User: The target is the Obg domain of GTPase Obg from Corynebacterium urealyticum.

Target sequence: SQFVDRVVLHLKAGDGGNGCNSVRREKFMPLGGPDGGNGGHGGDIVLEVDPQVHTLLDFRFSPHVRAERGNNGAGDDRHGARGKDLTLHVPPGTVVIDEDGEVLADLVSPGQKVIVAQGGFGGLGNASLASKTRKAPGFALLGEPGEQKDVTLELKSM

Starting minibinder: MFIEELFKKMEKKRGELTEDDKSLLKIVDTRIKFLKKRRSKKSNVEIAEKNYNEFIDEYLESISQ

Structure prediction before any mutation:
């Protein structure tokens, strides 16, 4: 068909990066304080209305969509960078339908955006998990997986 | 309930939970509730629960030293 009015996208938002378990490696720190940084948030998948886009055809050829993973935390209090969001451009009049058949969004106005898959939370480094009674935790929290789901994009008919 | 299993695991190790113990459980509880609210796939929830089990195990190991 010359015009495509319905497609299914397979979305994978970015996983969160892991928190880092690290102790300072400074030569004059005999007990070494915790210095592990947090993981970065995974990238979201976003749909944006673009009036210059007239069809869903490109999605038919590339229905698998993945956003960027958040980076792991590192020593020296280095927090992992947030994964880049992935923005897909859709025609005005695109309706987003979830796996249960519910309308997630009705995208009508130019520049309107919706997050259709959320990236995972970044993990926590051992520096973030330190407490008054334990000053150098030997553990960190891993990042969470990003959302993985299918959505249907549908152009409203006249 | 997953969070109740973690609480019991920590309780067996610690007896009475400290405020530090409780703060870690609250972090896990908050994240699990968020994943369930956004209707994450069952496999993603299972991965997260496995990771939180390992997190608590590592924590409990660290306080046994």
């Amino acid at each position: 068909s010359q015009f495509v009015d319905r497609v299914v996208l397979h979305l994978k938002a970015g996983d969160g990066g892991n928190g880092c378990n690290s102790v300072r490696r400074e030569k004059f720190m005999p007990l070494g304080g915790p210095d592990g940084g947090n993981g970065g948030h995974g990238g979201d998948i976003v749909l944006e209305v673009d009036p210059q886009v007239h069809t869903l055809l490109d999605f038919r050829f590339s229905p698998h969509v993945r956003a960027e993973r958040g980076n792991n935390g590192a020593g020296d209090d280095r927090h992992g960078a947030r994964g880049k969001d992935l923005t897909l451009h859709v025609p005005p009049g695109t309706v987003v339908i979830d796996e249960d058949g519910e309308v997630l969004a009705d995208l009508v106005s130019p520049g309107q955006k919706v997050i259709v898959a959320q990236g995972g939370f970044g993990g926590l480094g051992n520096a973030s998990l330190a407490s008054k009674t334990r000053k150098a935790p030997g553990f960190a929290l891993l990042g969470e997986p990003g959302e993985q789901k299918d959505v249907t994009l549908e152009l409203k008919s006249m | 309930m997953f969070i109740e299993e973690l609480f019991k695991k920590m309780e067996k190790k610690r007896g009475e939970l400290t405020e530090d113990d409780k703060s870690l459980l609250k972090i896990v509880d908050t994240r699990i509730k968020f994943l369930k609210k956004r209707r994450s796939k069952k496999s993603n929830v299972e991965i997260a629960e496995k990771n939180y089990n390992e997190f608590i195990d590592e924590y409990l190991e660290s306080i046994s030293q």

All structures and binding outcomes here come from computation, not from measurement.

Round 1 is V to L at position 28, in helix 2 of a binder that has no reliable pose yet. Would it hurt the predicted grip on the target?

Model: No, it is predicted to improve it, and this becomes the running best. L28 rests against target L141, so the longer side chain probably supplies a hydrophobic anchor.

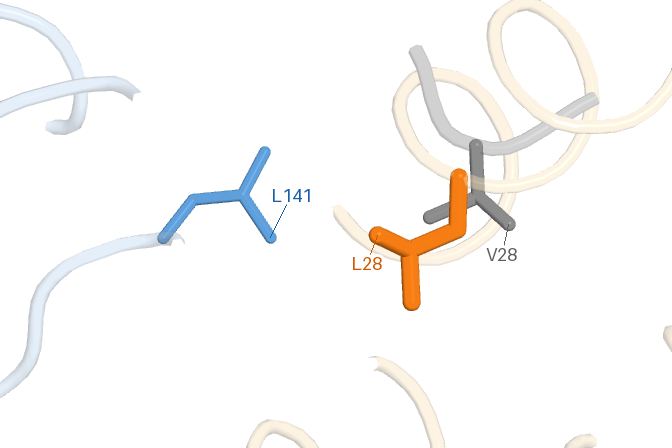
V to L at position 28 beside target L141, with the old side chain gray, the new one orange and the target blue. Each close-up shows one of several predicted models, with close polar atoms joined by dashes; the description keeps to bonds found in a majority of the models.

User: Round 2 is R to D at position 38 and K to W at position 41. R38 hydrogen-bonds to the target backbone at G119 and P145 and touches E147; K41 pairs with target E99 and touches Q148 and K149. Do these compromise predicted binding?

Model: Yes, they compromise it, and the model can no longer place the binder reliably. Removing positive charges near target glutamates may be responsible. Neither edit is kept.

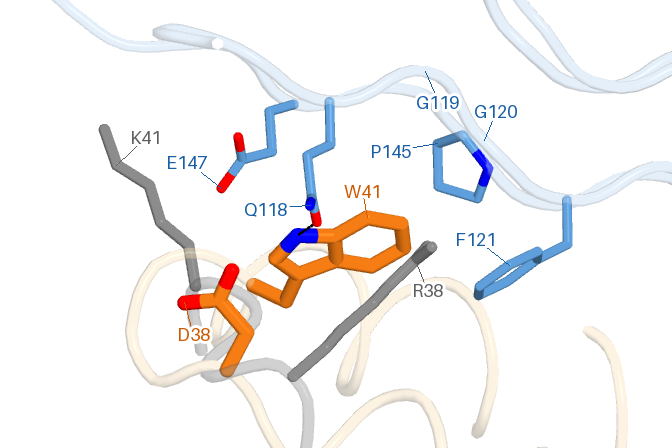
R to D at position 38 and K to W at position 41 with target G119, P145 and E147, the old binder overlaid on the new pose.

User: Round 3 is A to V at position 48 and F to V at position 55, in helix 3. A48 has no lasting contact; F55 touches target L129, F139, A140 and L141. Sort the prediction: stronger, weaker or no change.

Model: A stronger predicted binder, so both edits carry forward. V48 reaches target E144, and V55 retains F139 and L141. Binder I27 and R31 gain target L129 and L124, respectively. The pair may let the helices sit more snugly.

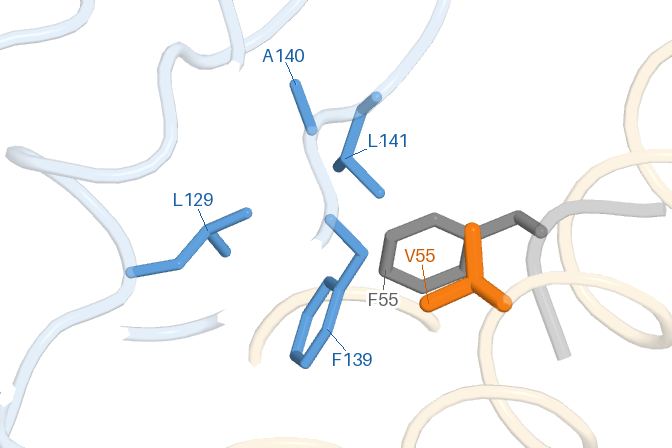
F to V at position 55, with target L129, F139, A140 and L141.

User: Round 4 is E to K at position 11, R to H at position 38 and N to D at position 44. E11, in helix 1, has no stable contact. R38 meets target Q118 and the G119 backbone; N44 meets target P145 and the G146 backbone. Does predicted binding drop?

Model: No, it holds steady, and the running best stays. K11 and H38 make no lasting contact, and D44 sits near the similarly charged target E147. The pose shifts, bringing binder R39 to target P145 and E147, which perhaps compensates.

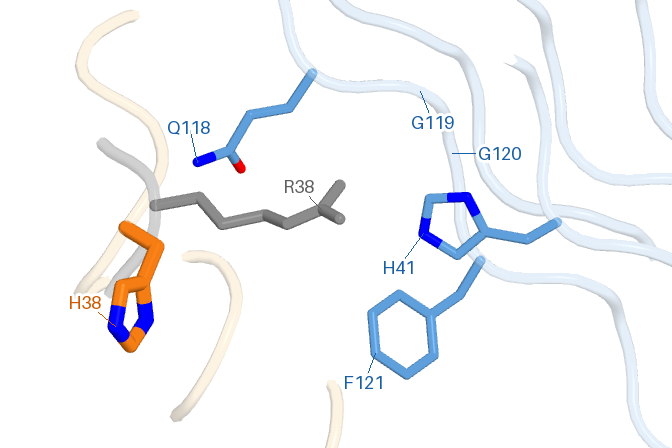
R to H at position 38, with target Q118, G119 and F121.

User: Round 5 is R to K at position 38, N to D at position 44 and N to T at position 51. R38 and N44 sit as before, and N51 lies against target L142. Is the binder predicted to be stickier?

Model: No, less sticky, so the edits are dropped. K38 touches target F121, D44 nears E147 and T51 retains L142. Binder Y52 loses target L141 and V55 loses F139, suggesting a looser helix 3.

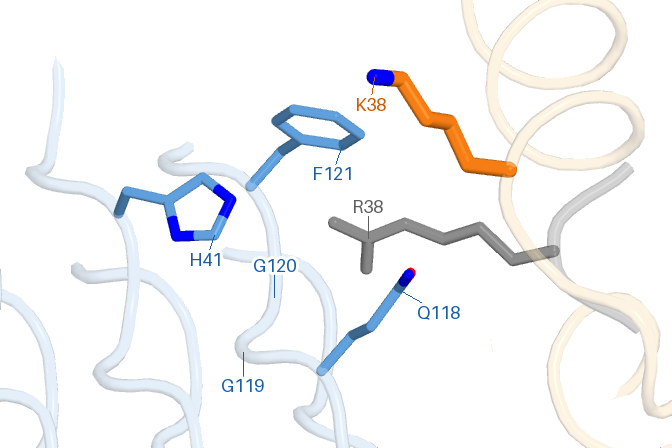
R to K at position 38, with target Q118, G119 and F121.

User: Round 6 is R to F at position 31, R to T at position 38 and V to I at position 55. R31, in helix 2, bonds to the target's G122 backbone, touches L124 and L141, and forms a salt bridge with E144. R38 meets target Q118 and G119; V55 meets F139 and L141. Would these hurt the modelled grip?

Model: Yes, predicted binding weakens greatly, leaving no dependable pose. Phenylalanine cannot replace R31's polar bonds, a plausible cause, though the other edits may contribute.

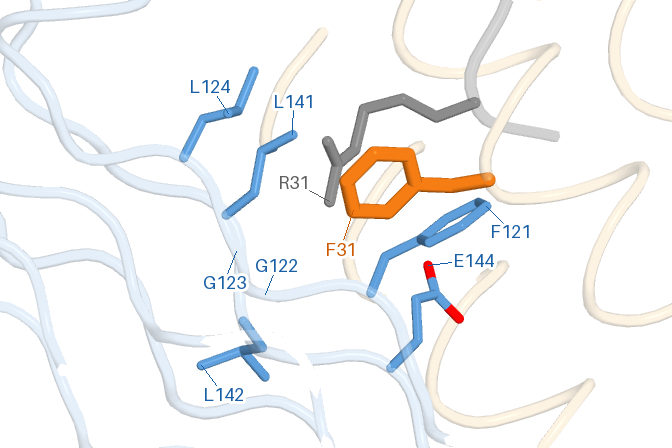
R to F at position 31, with target G122, L124, L141 and E144.

User: Round 7 is F to K at position 34, where helix 2 touches target F121. Does it compromise predicted binding relative to the running best?

Model: No, it's an improvement, and K34 is kept. It still touches target F121, so the contacts don't explain the gain. Lysine may pack with its carbon chain while its charge stays in water.

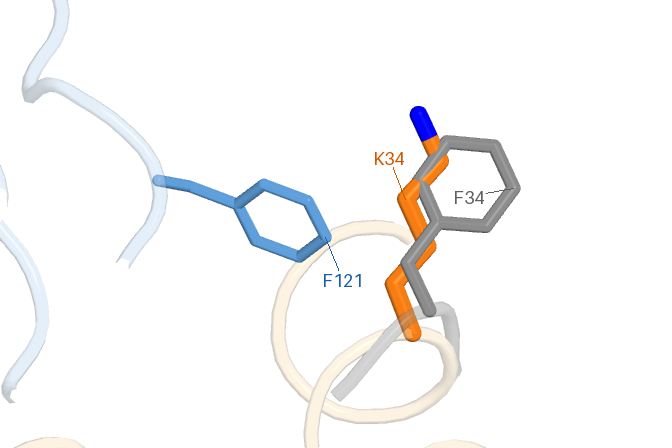
F to K at position 34, with target F121.

User: Round 8 is T to I at position 30 and L to F at position 35, in helix 2. T30 has no lasting contact, and L35 grazes target F121 and E144. Is the prediction stronger, weaker or unchanged?

Model: Slightly weaker, so neither stays. I30 remains unengaged, while F35 lies against target F121, E144 and P145. Binder Y52 loses target L141, so the extra bulk may disturb packing nearby.

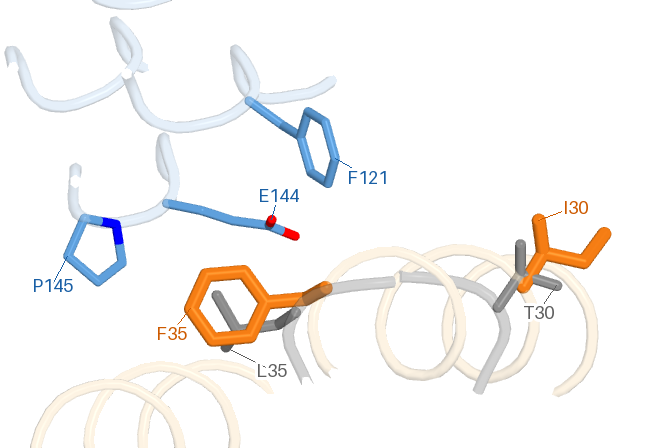
T to I at position 30 and L to F at position 35, with target F121, E144 and P145.

User: Round 9 is N to D at position 51, which touches target L142. Judge this variant: does computed binding drop?

Model: No, it holds steady, and N51 stays. D51 keeps the contact and adds a hydrogen bond to the target's L142 backbone. The cost of taking a charge out of water may offset that bond.

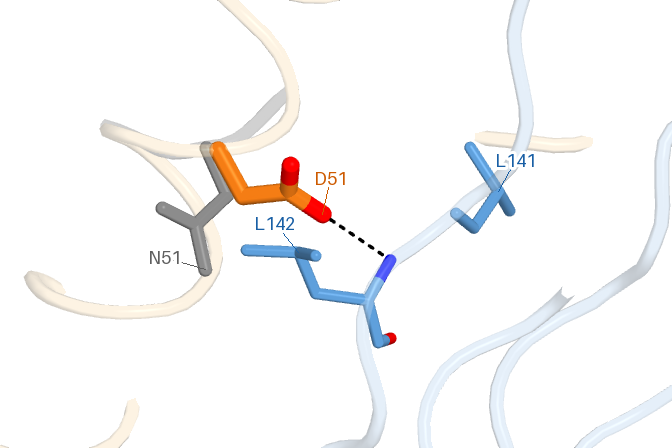
N to D at position 51, with target L141 and L142.

User: Round 10 is R to I at position 31, L to V at position 35 and Y to F at position 59. R31 holds target G122, L124, L141 and E144; L35 brushes F121 and E144; Y59 touches R134 and F139. Is the modelled binder stickier?

Model: No, far less sticky in the prediction, with no trustworthy placement. As in round 6, replacing R31 with a hydrophobic residue is a suspect, but neither round isolates it.

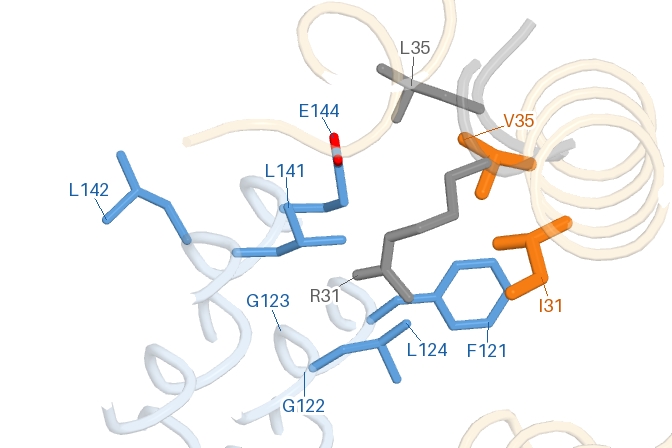
R to I at position 31 and L to V at position 35, with target F121, G122, L124 and E144.

User: Round 11 is N to D at position 44 alone. N44, in helix 3, touches target P145 and bonds to the G146 backbone. Would it hurt the predicted grip?

Model: No, it would improve it, and D44 joins the running best. Sitting near the negative target E147 hardly explains that. The benefit may be indirect: binder R39 gains target P145 and E147, and binder R38 takes over R31's salt bridge to target E144.

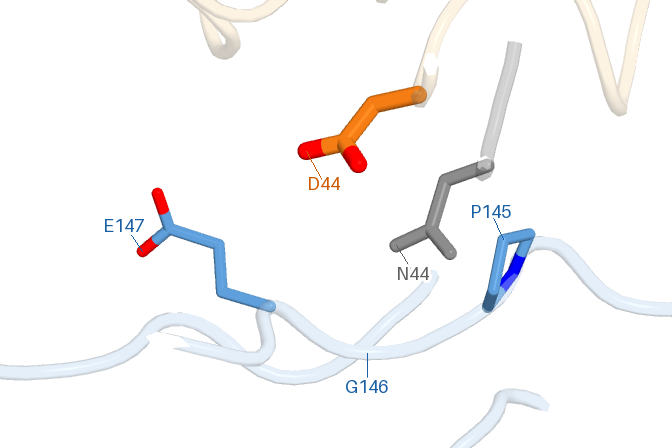
N to D at position 44, with target P145, G146 and E147.

User: Round 12 is I to K at position 47, where helix 3 rests on target P145. Does it compromise expected binding?

Model: Yes, it does, so I47 stays. K47 only skims target P145. A flexible, charged side chain probably covers the proline ring less well than a compact one.

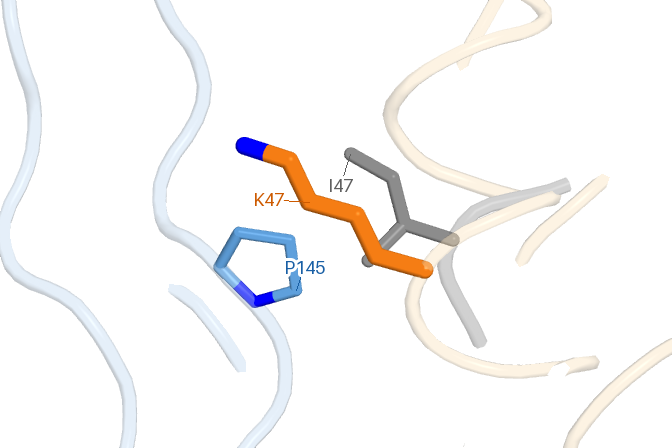
I to K at position 47, with target P145.

User: Round 13 is R to H at position 38. R38 now touches target F121 and pairs with E144. Which bin is predicted: stronger, weaker or no change?

Model: No change, so R38 remains. H38 touches target Q118 and F121 and hydrogen-bonds to Q118. Binder R31 regains target E144, which may make a charge at 38 dispensable.

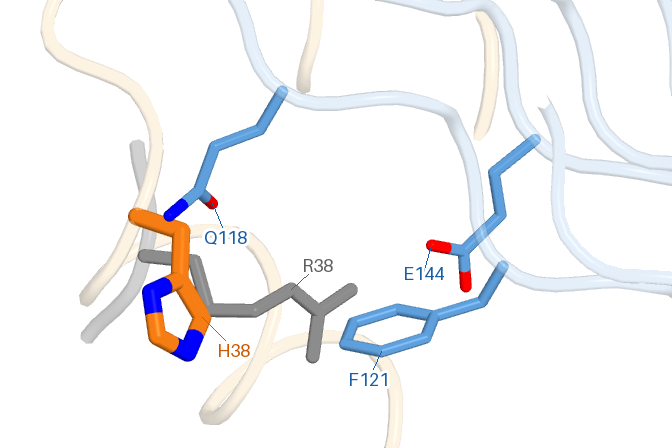
R to H at position 38, with target Q118, F121 and E144.

User: Round 14 is V to W at position 55, which sits against target F139 and L141. Does predicted binding drop?

Model: Yes, it drops, and V55 stays. W55 keeps both contacts and bonds to the target's A140 backbone, but binder I47 and N51 lose target P145 and L142. The large ring may lever helix 3 away.

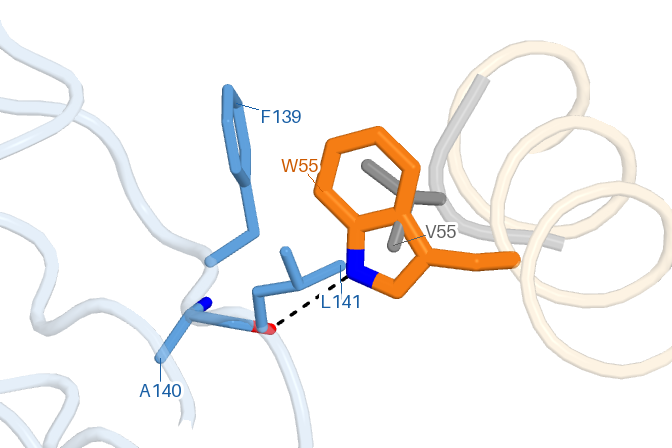
V to W at position 55, with target F139, A140 and L141.

User: Round 15 is N to V at position 51, which touches target L142. Is the binder expected to be stickier?

Model: No, much less sticky by prediction. V51 still touches target L142, while binder D20 and S23 lose hydrogen bonds to target R134. With aspartate tolerated and threonine part of a losing set, this position may prefer a polar side chain that doesn't branch next to the backbone.

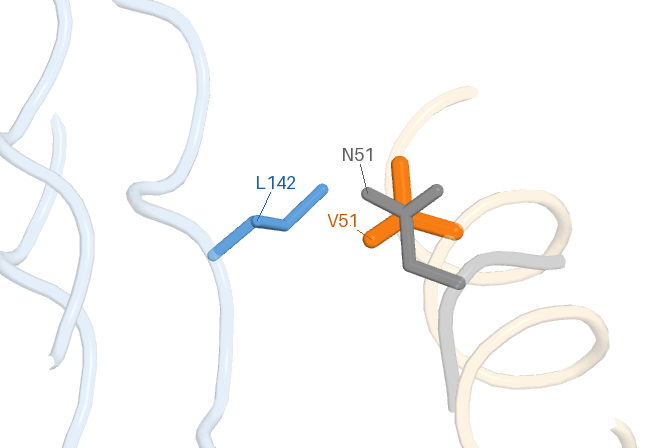
N to V at position 51, with target L142.

User: Round 16 is L to Y at position 24, R to F at position 38 and I to T at position 47. L24, in helix 2, touches target F139; R38 meets F121 and E144; I47 meets P145. Would these hurt the computed grip?

Model: No, they are predicted to improve it, and all are kept. Y24 lies against target R134 and P137 and hydrogen-bonds to the K135 backbone. F38 touches target Q118 and F121, and T47 retains P145. Tyrosine's ring and hydroxyl plausibly suit that loop, but the credit belongs to the set.

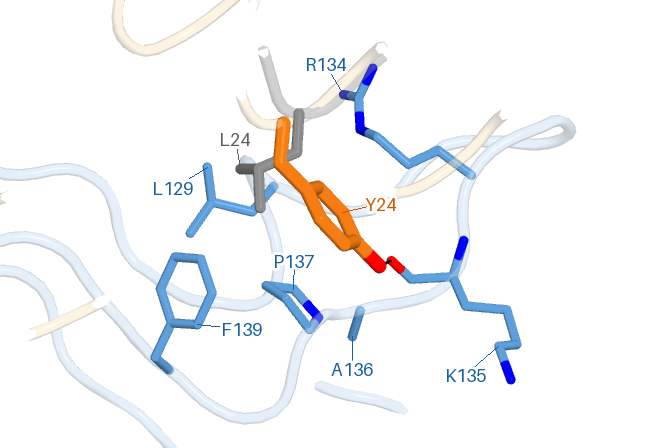
L to Y at position 24, with target R134, K135, P137 and F139.

User: Round 17 is Y to I at position 24 and K to D at position 41. Y24 has those loop contacts, while K41 pairs with target E99 and bonds to the Q148 backbone. Do these compromise predicted binding?

Model: Yes, severely. I24 touches target R134 and F139 without the K135 bond, and D41 merely grazes target Q148. Losing that bond and reversing the charge that paired with target E99 could both matter.

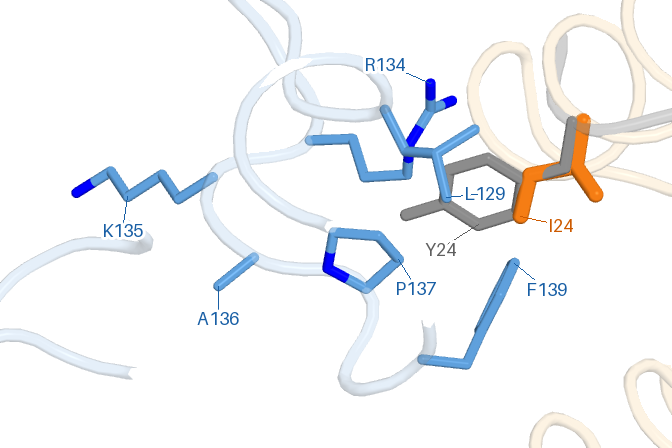
Y to I at position 24, with target R134, K135, P137 and F139.

User: Round 18 is Y to L at position 24 and L to I at position 35. Y24 holds target R134, K135 and P137, and L35 brushes E144. Is predicted binding stronger, weaker or unchanged?

Model: Much weaker, so neither is kept. L24 returns to target F139, and I35 touches F121 and E144. Binder D20 and S23 lose their bonds to target K135 and R134. This again suggests that Y24 helps secure the loop, although I35 may share the blame.

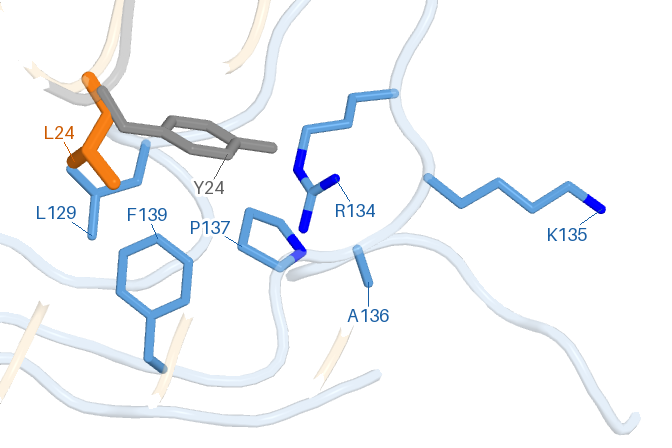
Y to L at position 24, with target R134, K135, P137 and F139.

User: Which design is best overall, and what does this target want?

Model: The round 16 design, with a confidently modelled interface and far better predicted binding than the start: MFIEELFKKMEKKRGELTEDDKSYLKILDTRIKKLKKFRSKKSDVETVEKNYNEVIDEYLESISQ

It carries Y24, L28, K34, F38, D44, T47, V48 and V55.

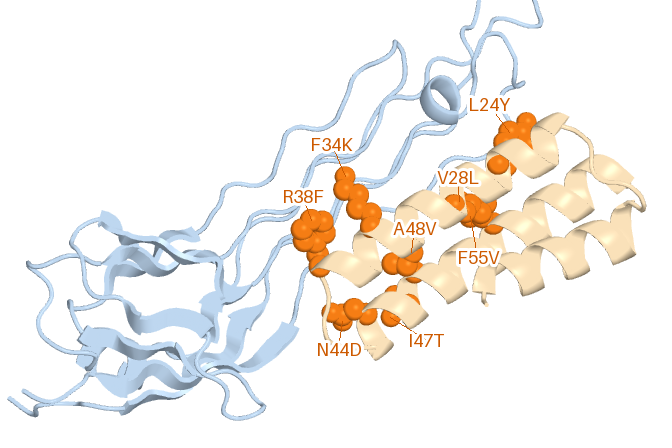
The final complex, with the target pale blue, the binder pale orange and side chains that differ from the start as orange spheres.

The predictions favor hydrophobic packing on target F139 and L141, supplied by binder L28, Y52, V55 and Y59. Around it, they favor a small polar residue at binder position 51 against target L142, and a compact, uncharged one at 47 against target P145. Binder L28, K34 and D44 each help as single edits, while position 38 accepts arginine or a ring against target F121.

Grouped edits suggest, less firmly, keeping binder Y24 for the target loop from R134 to P137, R31 for target G122 and E144, and K41 for target E99. The predictions argue against tryptophan at binder position 55, valine at 51 and lysine at 47, and more tentatively against hydrophobic replacements at 31 or an acid at 41. They favor side chains that fit without displacing their neighbors' contacts.